Side-chain swaps in a minibinder against a bacterial nuclear transport factor 2 family protein

The site on this bacterial nuclear transport factor 2 family protein posed a mixed chemical problem: a pocket lined with aromatic and aliphatic side chains lay among loops bearing both exposed leucines and charged groups. A binder had to cover the nonpolar surface while accommodating the polar groups beside it. The starting design, an 80-residue minibinder, offered two helices and a short C-terminal tail.

Target sequence: MSNAPTEIANLLYTYARLVDSGDYAGIGRLFAHARLTAEHSDMDVRGEADIAAHYGRTTRLYPDTRTPKTKHVMTNTIIEVDEDAGTATCNAYYTVFQATEALPLQPIITGRYEDRFERVDGRWRYTEKKFFVDQLGDLSQHLLPAAALGDD

Starting binder sequence: KLTDKEVDEKLERLEKYFKKFERQVRKLRREYKRKLRKSSSPEERRRLKEEYNRKKREKLKETHAETKDIIEEVPHYLPF

Co-folded model of the target and the binder:
Amino acid sequence: MSNAPTEIANLLYTYARLVDSGDYAGIGRLFAHARLTAEHSDMDVRGEADIAAHYGRTTRLYPDTRTPKTKHVMTNTIIEVDEDAGTATCNAYYTVFQATEALPLQPIITGRYEDRFERVDGRWRYTEKKFFVDQLGDLSQHLLPAAALGDD
Amino acid sequence: KLTDKEVDEKLERLEKYFKKFERQVRKLRREYKRKLRKSSSPEERRRLKEEYNRKKREKLKETHAETKDIIEEVPHYLPF
Repeated sequence: MSNAPTEIANLLYTYARLVDSGDYAGIGRLFAHARLTAEHSDMDVRGEADIAAHYGRTTRLYPDTRTPKTKHVMTNTIIEVDEDAGTATCNAYYTVFQATEALPLQPIITGRYEDRFERVDGRWRYTEKKFFVDQLGDLSQHLLPAAALGDD
Repeated sequence: KLTDKEVDEKLERLEKYFKKFERQVRKLRREYKRKLRKSSSPEERRRLKEEYNRKKREKLKETHAETKDIIEEVPHYLPF
């Protein structure tokens, strides 16, 4: 309870580390009590297994590293905690960088998160991650149908 | 507004372009390595690397142009 902003920030950074490491099962666990939504579409994905599968269906993992070869960089975070309600929000910018054999290191997308959290049994957890897409770069080396996950 | 099926179809199209791009880059890499083995000077090796990188950038620009409609629409339906 005494350091809620730090705990919430670490949940945001845990997401970045999981997605950049290709740990989509870990993403499913992180969002086991949450929904993934988006501002500009009707995305509404729930459930640990369905969330993990959603990332696997849409995001390329490179065989040599078993990662998407990305680095998520989160900045400009504003965390608001309602200690009485046991709820919180975290609004942040994100920039995803990628580098592959053919793609020089560059930002491929920028956007924002509007994230929501709750405290249960003294621990904070996600209840929602809302995605905003702001600027688009070259995503051709990142996007992928889900079938590729099984091909290791 | 796209349905889940339409998003999947566009991602499958993108994958076909990506696999074509991968084959092209692999061909360029083999040619570059073959020429590099035959080179005899640091100047020629630098020129060969510059040419290889230029050809890769050309193929990447072609792939991006061919997939631009997908890349501008589909990300709004995906997590990042």

All structures and binding outcomes were computed rather than measured, and experiments might show otherwise. Every swap was made in the binder and compared with the current lead, the best design up to that point, beginning with the starting design.

Trial 1. E12F reduced predicted binding. In the first helix, E12 had rested against target P145. Aromatic rings often stack well on proline, but this variant could not be placed reliably on the target, so the cause of the loss remained unclear.

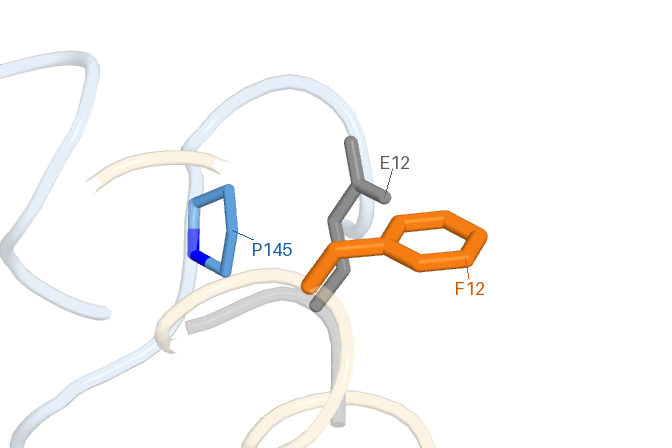
E12F beside target P145, with the old side chain in gray, the new one in orange and the target in blue. Dashes in these pictures mark polar contacts in a single prediction; the text follows the consensus of the predictions, so the two can differ.

Trial 2. With L78Q, predicted binding was greatly reduced. This tail leucine had lain against target T58 and L143, and the glutamine variant yielded no dependable pose. A polar amide was probably a poor partner for the threonine methyl group and the leucine side chain.

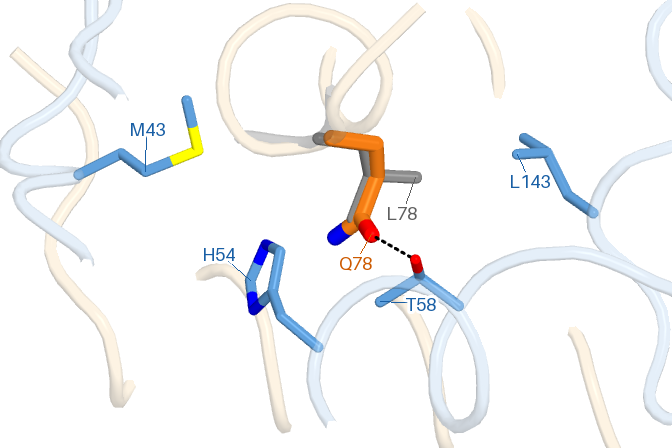
L78Q with target M43, H54, T58 and L143.

Trial 3. Predicted binding was reduced by L11M. From the first helix, L11 had touched target L143 and P145. Methionine kept the nonpolar character, yet its complex was too uncertain to interpret. The branched shape of leucine may have mattered as well as its hydrophobicity.

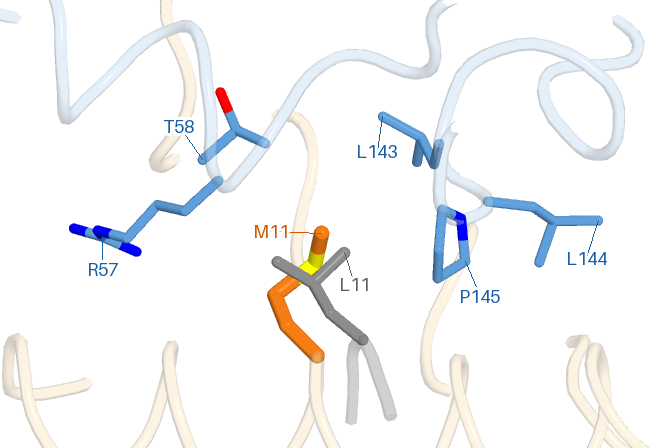
L11M with target R57, T58, L143, L144 and P145.

Trial 4. L78K reduced predicted binding. No trustworthy pose showed what replaced the leucine's contacts with target T58 and L143. Together with the glutamine variant, this suggested that the position needed a nonpolar tip, which the methylene chain of lysine could not supply.

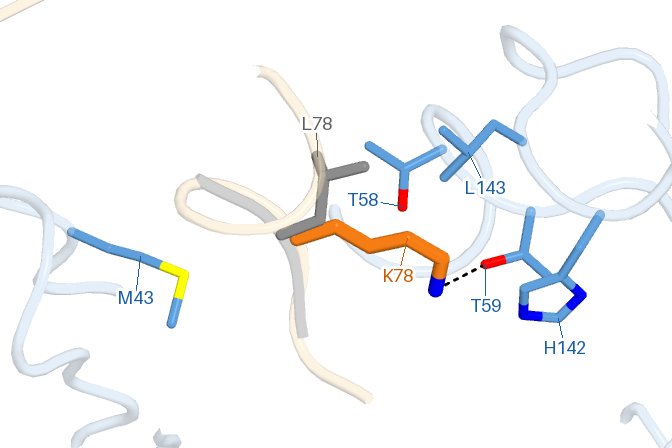
L78K with target M43, T58, T59, H142 and L143.

Trial 5. R29E left predicted binding essentially unchanged. R29, in the first helix, had formed a salt bridge with target E101, whereas the glutamate made no lasting contact. Binder Y52 also lost its hydrogen bond to that target residue, and binder F18 left target Y62. These interactions apparently contributed little, as is common for polar pairs that compete with water. The starting design remained the current lead.

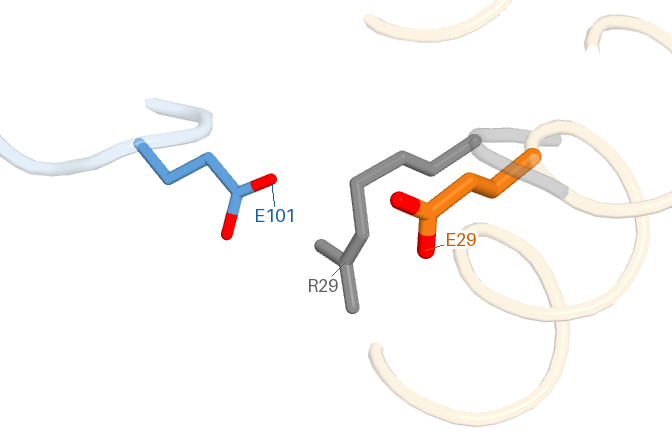
R29E near target E101.

Trial 6. I71M led to reduced predicted binding. In the second helix, I71 had contacted target L139 and S140; methionine retained both and also reached target L143. Among other shifts, binder L11 lost target L143, binder L60 lost target L103, and the salt bridge to target R60 passed from binder E15 to E22. The longer, more flexible chain may have gained its reach at the expense of the surrounding fit.

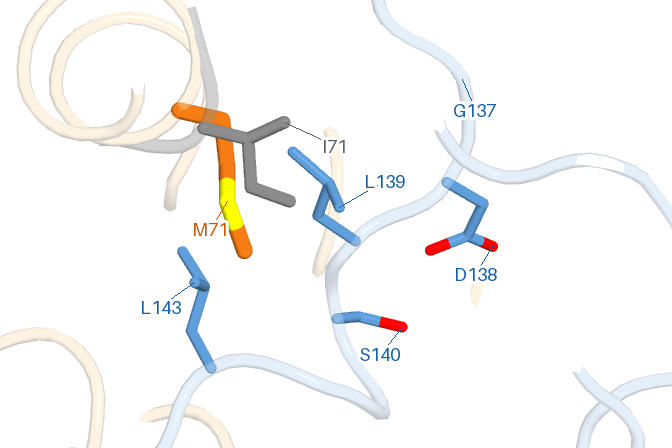
I71M with target G137, D138, L139, S140 and L143.

Trial 7. Predicted binding was reduced with L60F. This second-helix leucine had sat against target L103 and Q141. The variant's position on the target was uncertain, so crowding by the larger, rigid ring was only a possible explanation.

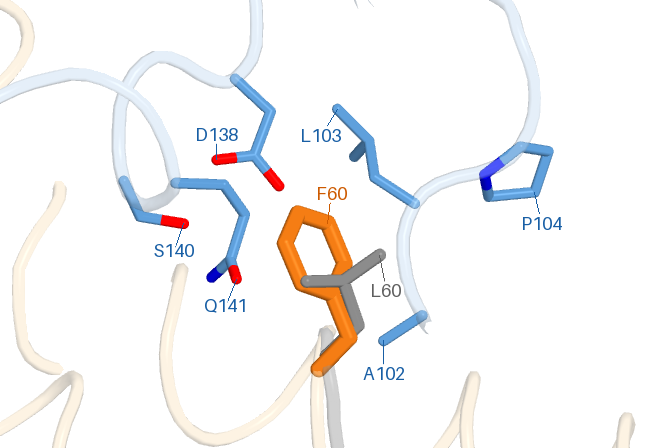
L60F, laid onto the earlier design's pose, with target A102, L103, P104, D138, S140 and Q141.

Trial 8. D8R sharply reduced predicted binding. D8, early in the first helix, had formed a salt bridge with target R57, and the variant had no reliable pose. The swap would have brought like charges together, so repulsion may have added to the cost of losing the pair.

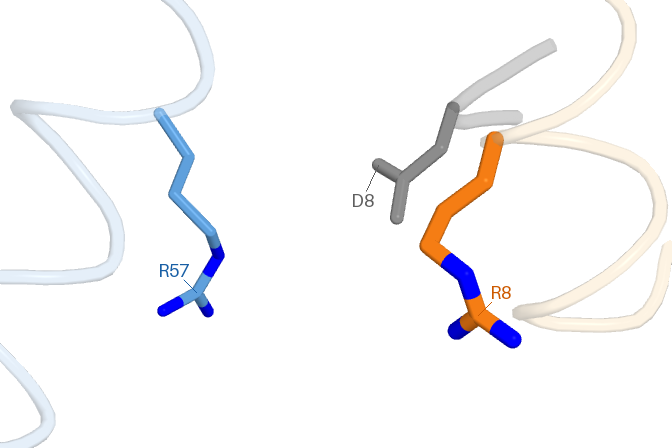
D8R near target R57.

Trial 9. P75K greatly improved predicted binding. At the end of the second helix, proline had contacted target L136 and L139; lysine lay against target V133 and L136. Elsewhere, binder F18, R57 and L60 gained contacts with target S140, P104 and A102, respectively, while binder L11 and L14 lost packing on target L143 and binder E15 lost its bridge to target R60. Lysine formed no salt bridge, so the benefit plausibly came from its hydrocarbon stem or from freeing the backbone just before the tail. This variant became the current lead.

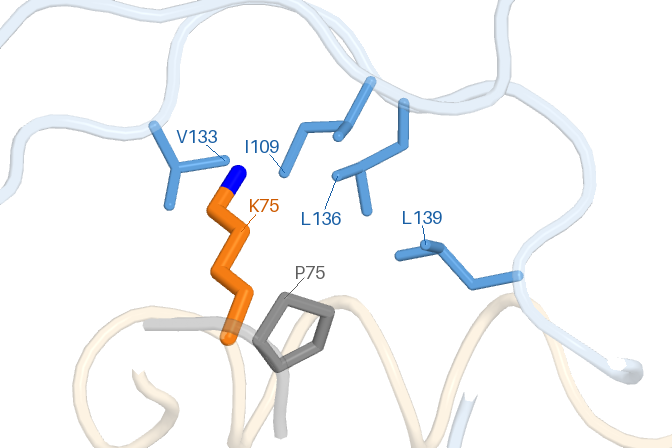
P75K with target I109, V133, L136 and L139.

Trial 10. For F80L, predicted binding was reduced. The terminal phenylalanine had occupied the pocket, touching target Y94, I109, V133, L139 and H142 while its backbone hydrogen-bonded to target Y15, H72 and Y113. Leucine packed only against target I109 and lost the bond to target Y15. It was probably too small to fill the space left by the ring.

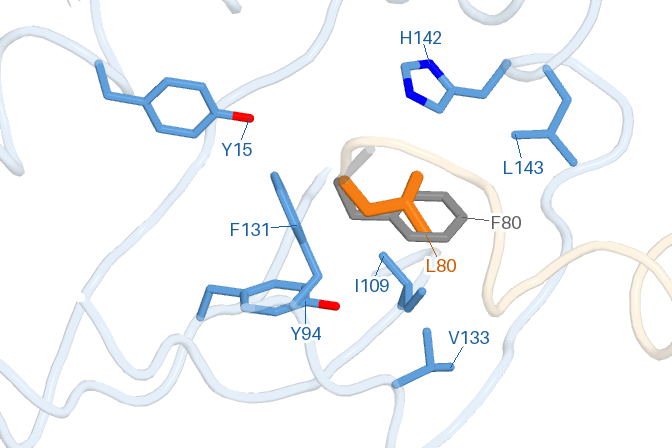
F80L with target Y15, Y94, I109, F131, V133, H142 and L143.

Trial 11. After K19Y, predicted binding was about the same. K19, in the first helix, had no persistent partner, whereas tyrosine reached target L149. Binder D8 regained its bridge to target R57, but binder L60 lost target A102. The added contacts brought no net benefit, and the swap was not kept.

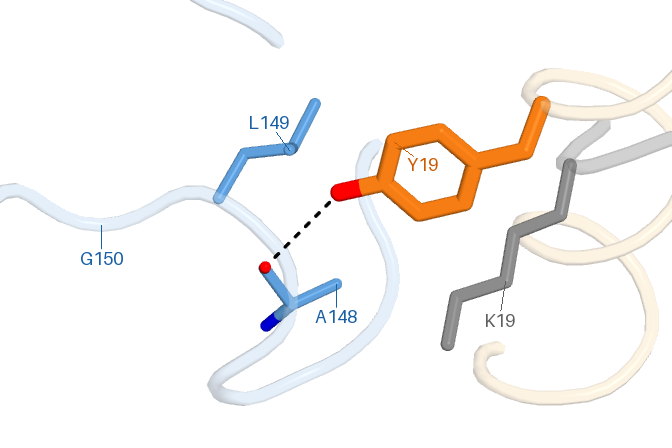
K19Y with target A148, L149 and G150.

Trial 12. K19L left predicted binding effectively unchanged. Like lysine, leucine found no stable partner, and binder F18 and L60 lost their respective contacts with target S140 and A102. With charged, aromatic and aliphatic residues faring alike, position 19 appeared to lie outside the important surface. The current lead was retained.

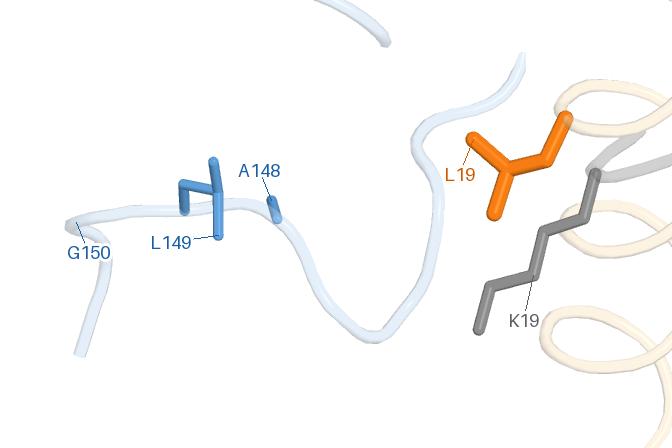
K19L with target A148, L149 and G150.

Trial 13. L60K reduced predicted binding. Leucine had been nestled against target A102, L103 and Q141; lysine instead formed a salt bridge with target D138. Binder K56, R57 and H64 lost their respective contacts with target E101, P104 and D138, although the first helix gained some. The new ion pair apparently could not compensate for a close nonpolar fit against this target loop.

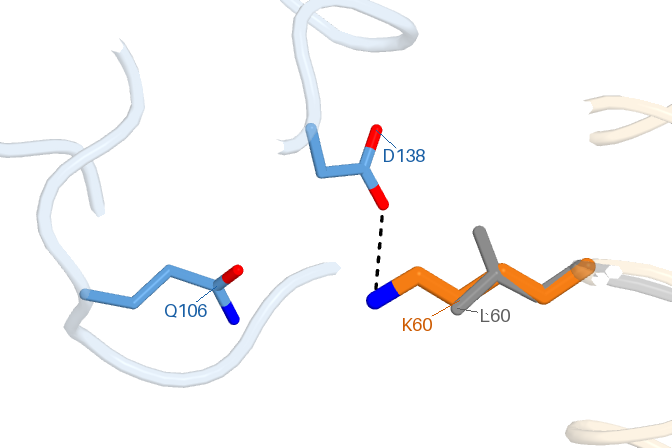
L60K, with the old binder laid onto the new pose, beside target Q106 and D138.

Trial 14. Predicted binding was reduced by F80M. Methionine preserved the backbone hydrogen bonds and the packing on target Y94, I109 and H142, and added target V96. However, it lost target V133 and L139, and binder L78 came away from target T58. As with leucine, hydrophobicity alone seemed insufficient in a pocket better suited to a broad, flat ring.

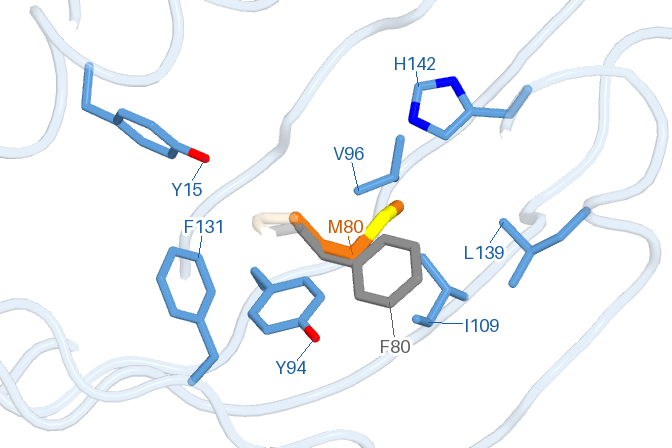
F80M with target Y15, Y94, V96, I109, F131, L139 and H142.

Trial 15. With K56E, predicted binding was largely unchanged. This second-helix lysine had formed a salt bridge with target E101; glutamate instead touched target A102, which binder L60 no longer contacted. As at position 29, reversing the charge was tolerated, suggesting that this ion pair was dispensable. The swap was not carried forward.

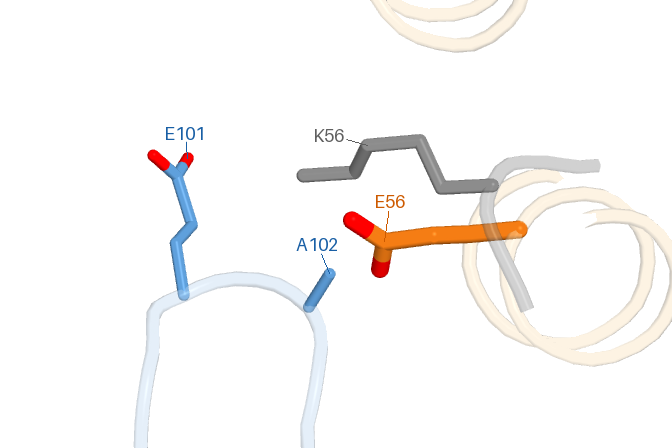
K56E with target E101 and A102.

Trial 16. L60F, now made in the lead containing K75, greatly reduced predicted binding. The ring gave up the leucine's contacts with target A102, L103 and Q141 and only grazed target D138. Binder R57 lost target P104, and binder K75 lost target L136. With the earlier phenylalanine and lysine results, this pointed to a site that suited the size and shape of leucine.

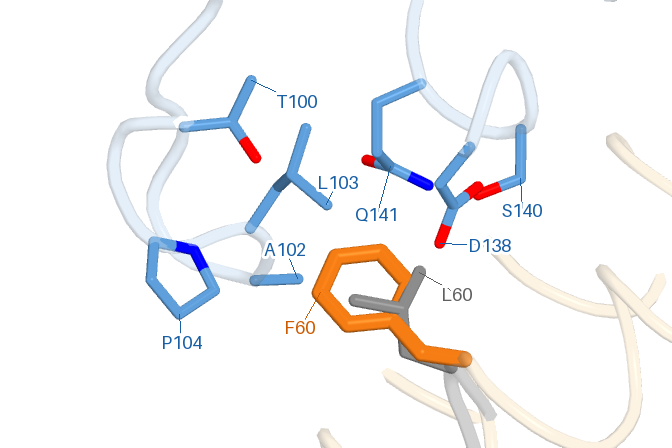
L60F with target T100, A102, L103, P104, D138, S140 and Q141.

Trial 17. L14Q produced no appreciable change in predicted binding. L14, in the first helix, had only brushed target L143, while glutamine hydrogen-bonded to the backbone of target S140. Neighboring contacts were both gained and lost. The new bond may simply have repaid the cost of stripping water from the amide, and the current lead stayed in place.

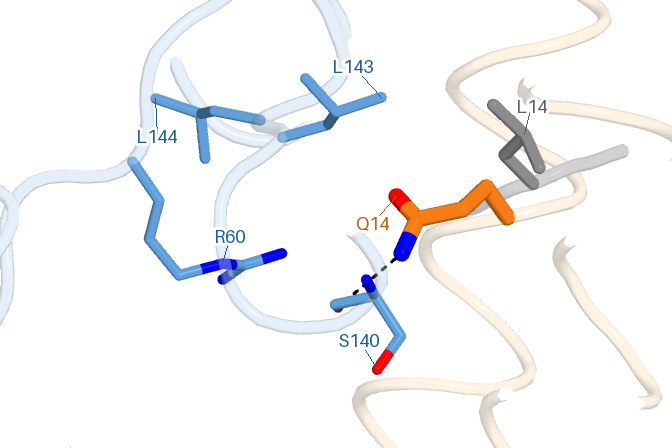
L14Q with target R60, S140, L143 and L144.

Trial 18. V25K improved predicted binding. This first-helix valine had made no consistent contact; lysine lightly touched target E101, against which binder K56 now also packed. A positive charge near the acidic residue may have helped, as may lysine's greater preference for helices. Such slight contacts did not fully explain the gain, especially given the tolerated charge reversals at positions 29 and 56. The variant became the current lead.

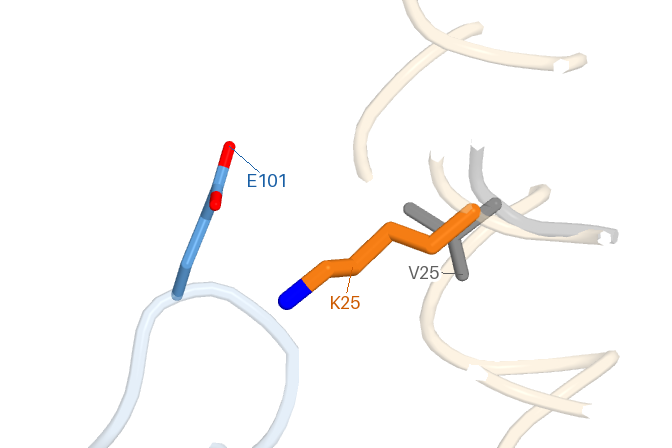
V25K near target E101.

Trial 19. Predicted binding was greatly reduced by I71N. Isoleucine had by now been contacting target L139 and L143, and asparagine kept only the former. The first helix also shifted its contacts, with binder L11 leaving target L144 and binder F18 trading target S140 and L143 for R60. Considered alongside methionine, the short polar amide suggested that these target leucines were best matched by a branched hydrophobic side chain.

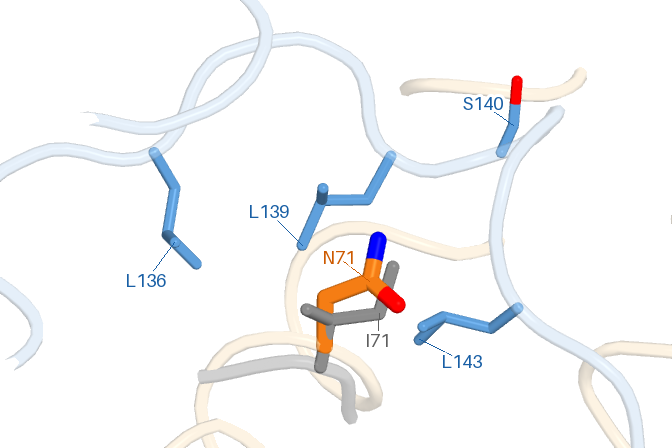
I71N with target L136, L139, S140 and L143.

The best design overall carried P75K+V25K. Its predicted binding was greatly improved over the start, and its interface was modelled with confidence.

Final binder sequence: KLTDKEVDEKLERLEKYFKKFERQKRKLRREYKRKLRKSSSPEERRRLKEEYNRKKREKLKETHAETKDIIEEVKHYLPF

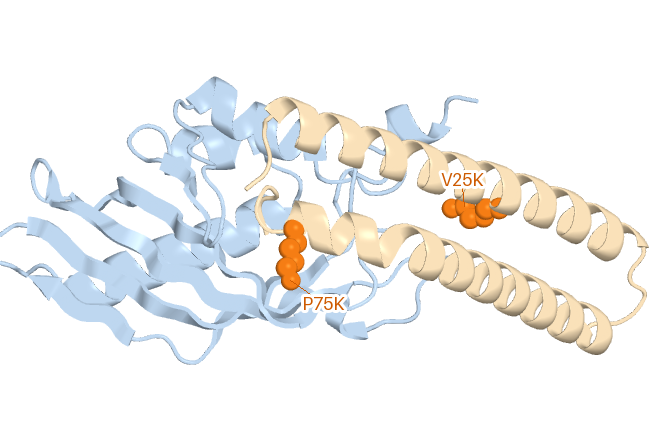
The final complex, with the target in pale blue, the binder in pale orange and the side chains that differ from the start as orange spheres.

Taken together, the predictions favored a binder anchored by its tail. Binder F80 supplied an aromatic ring to the pocket and backbone hydrogen bonds to target Y15, H72 and Y113, while L78 provided nonpolar cover for target T58 and L143. Between them, binder P79 contacted target H54, Y55, T58 and F131, although it was never varied. Along the helices, the predictions favored branched hydrophobic residues: L60 against target A102, L103 and Q141, I71 against target L139 and L143, and, on less certain evidence, L11 near target L144. Lysine was preferred to proline at binder position 75, beside target V133 and L136, and to valine at position 25, near target E101.

Binder positions 14, 19, 29 and 56 tolerated the swaps tried, and an extra contact did not by itself improve predicted binding. The predictions argued against aliphatic replacements for F80, polar residues at positions 71 and 78, a ring or a charge at position 60, and methionine at positions 11 and 71. In the starting design, they also disfavored phenylalanine at position 12 and a positive charge at position 8, facing target R57.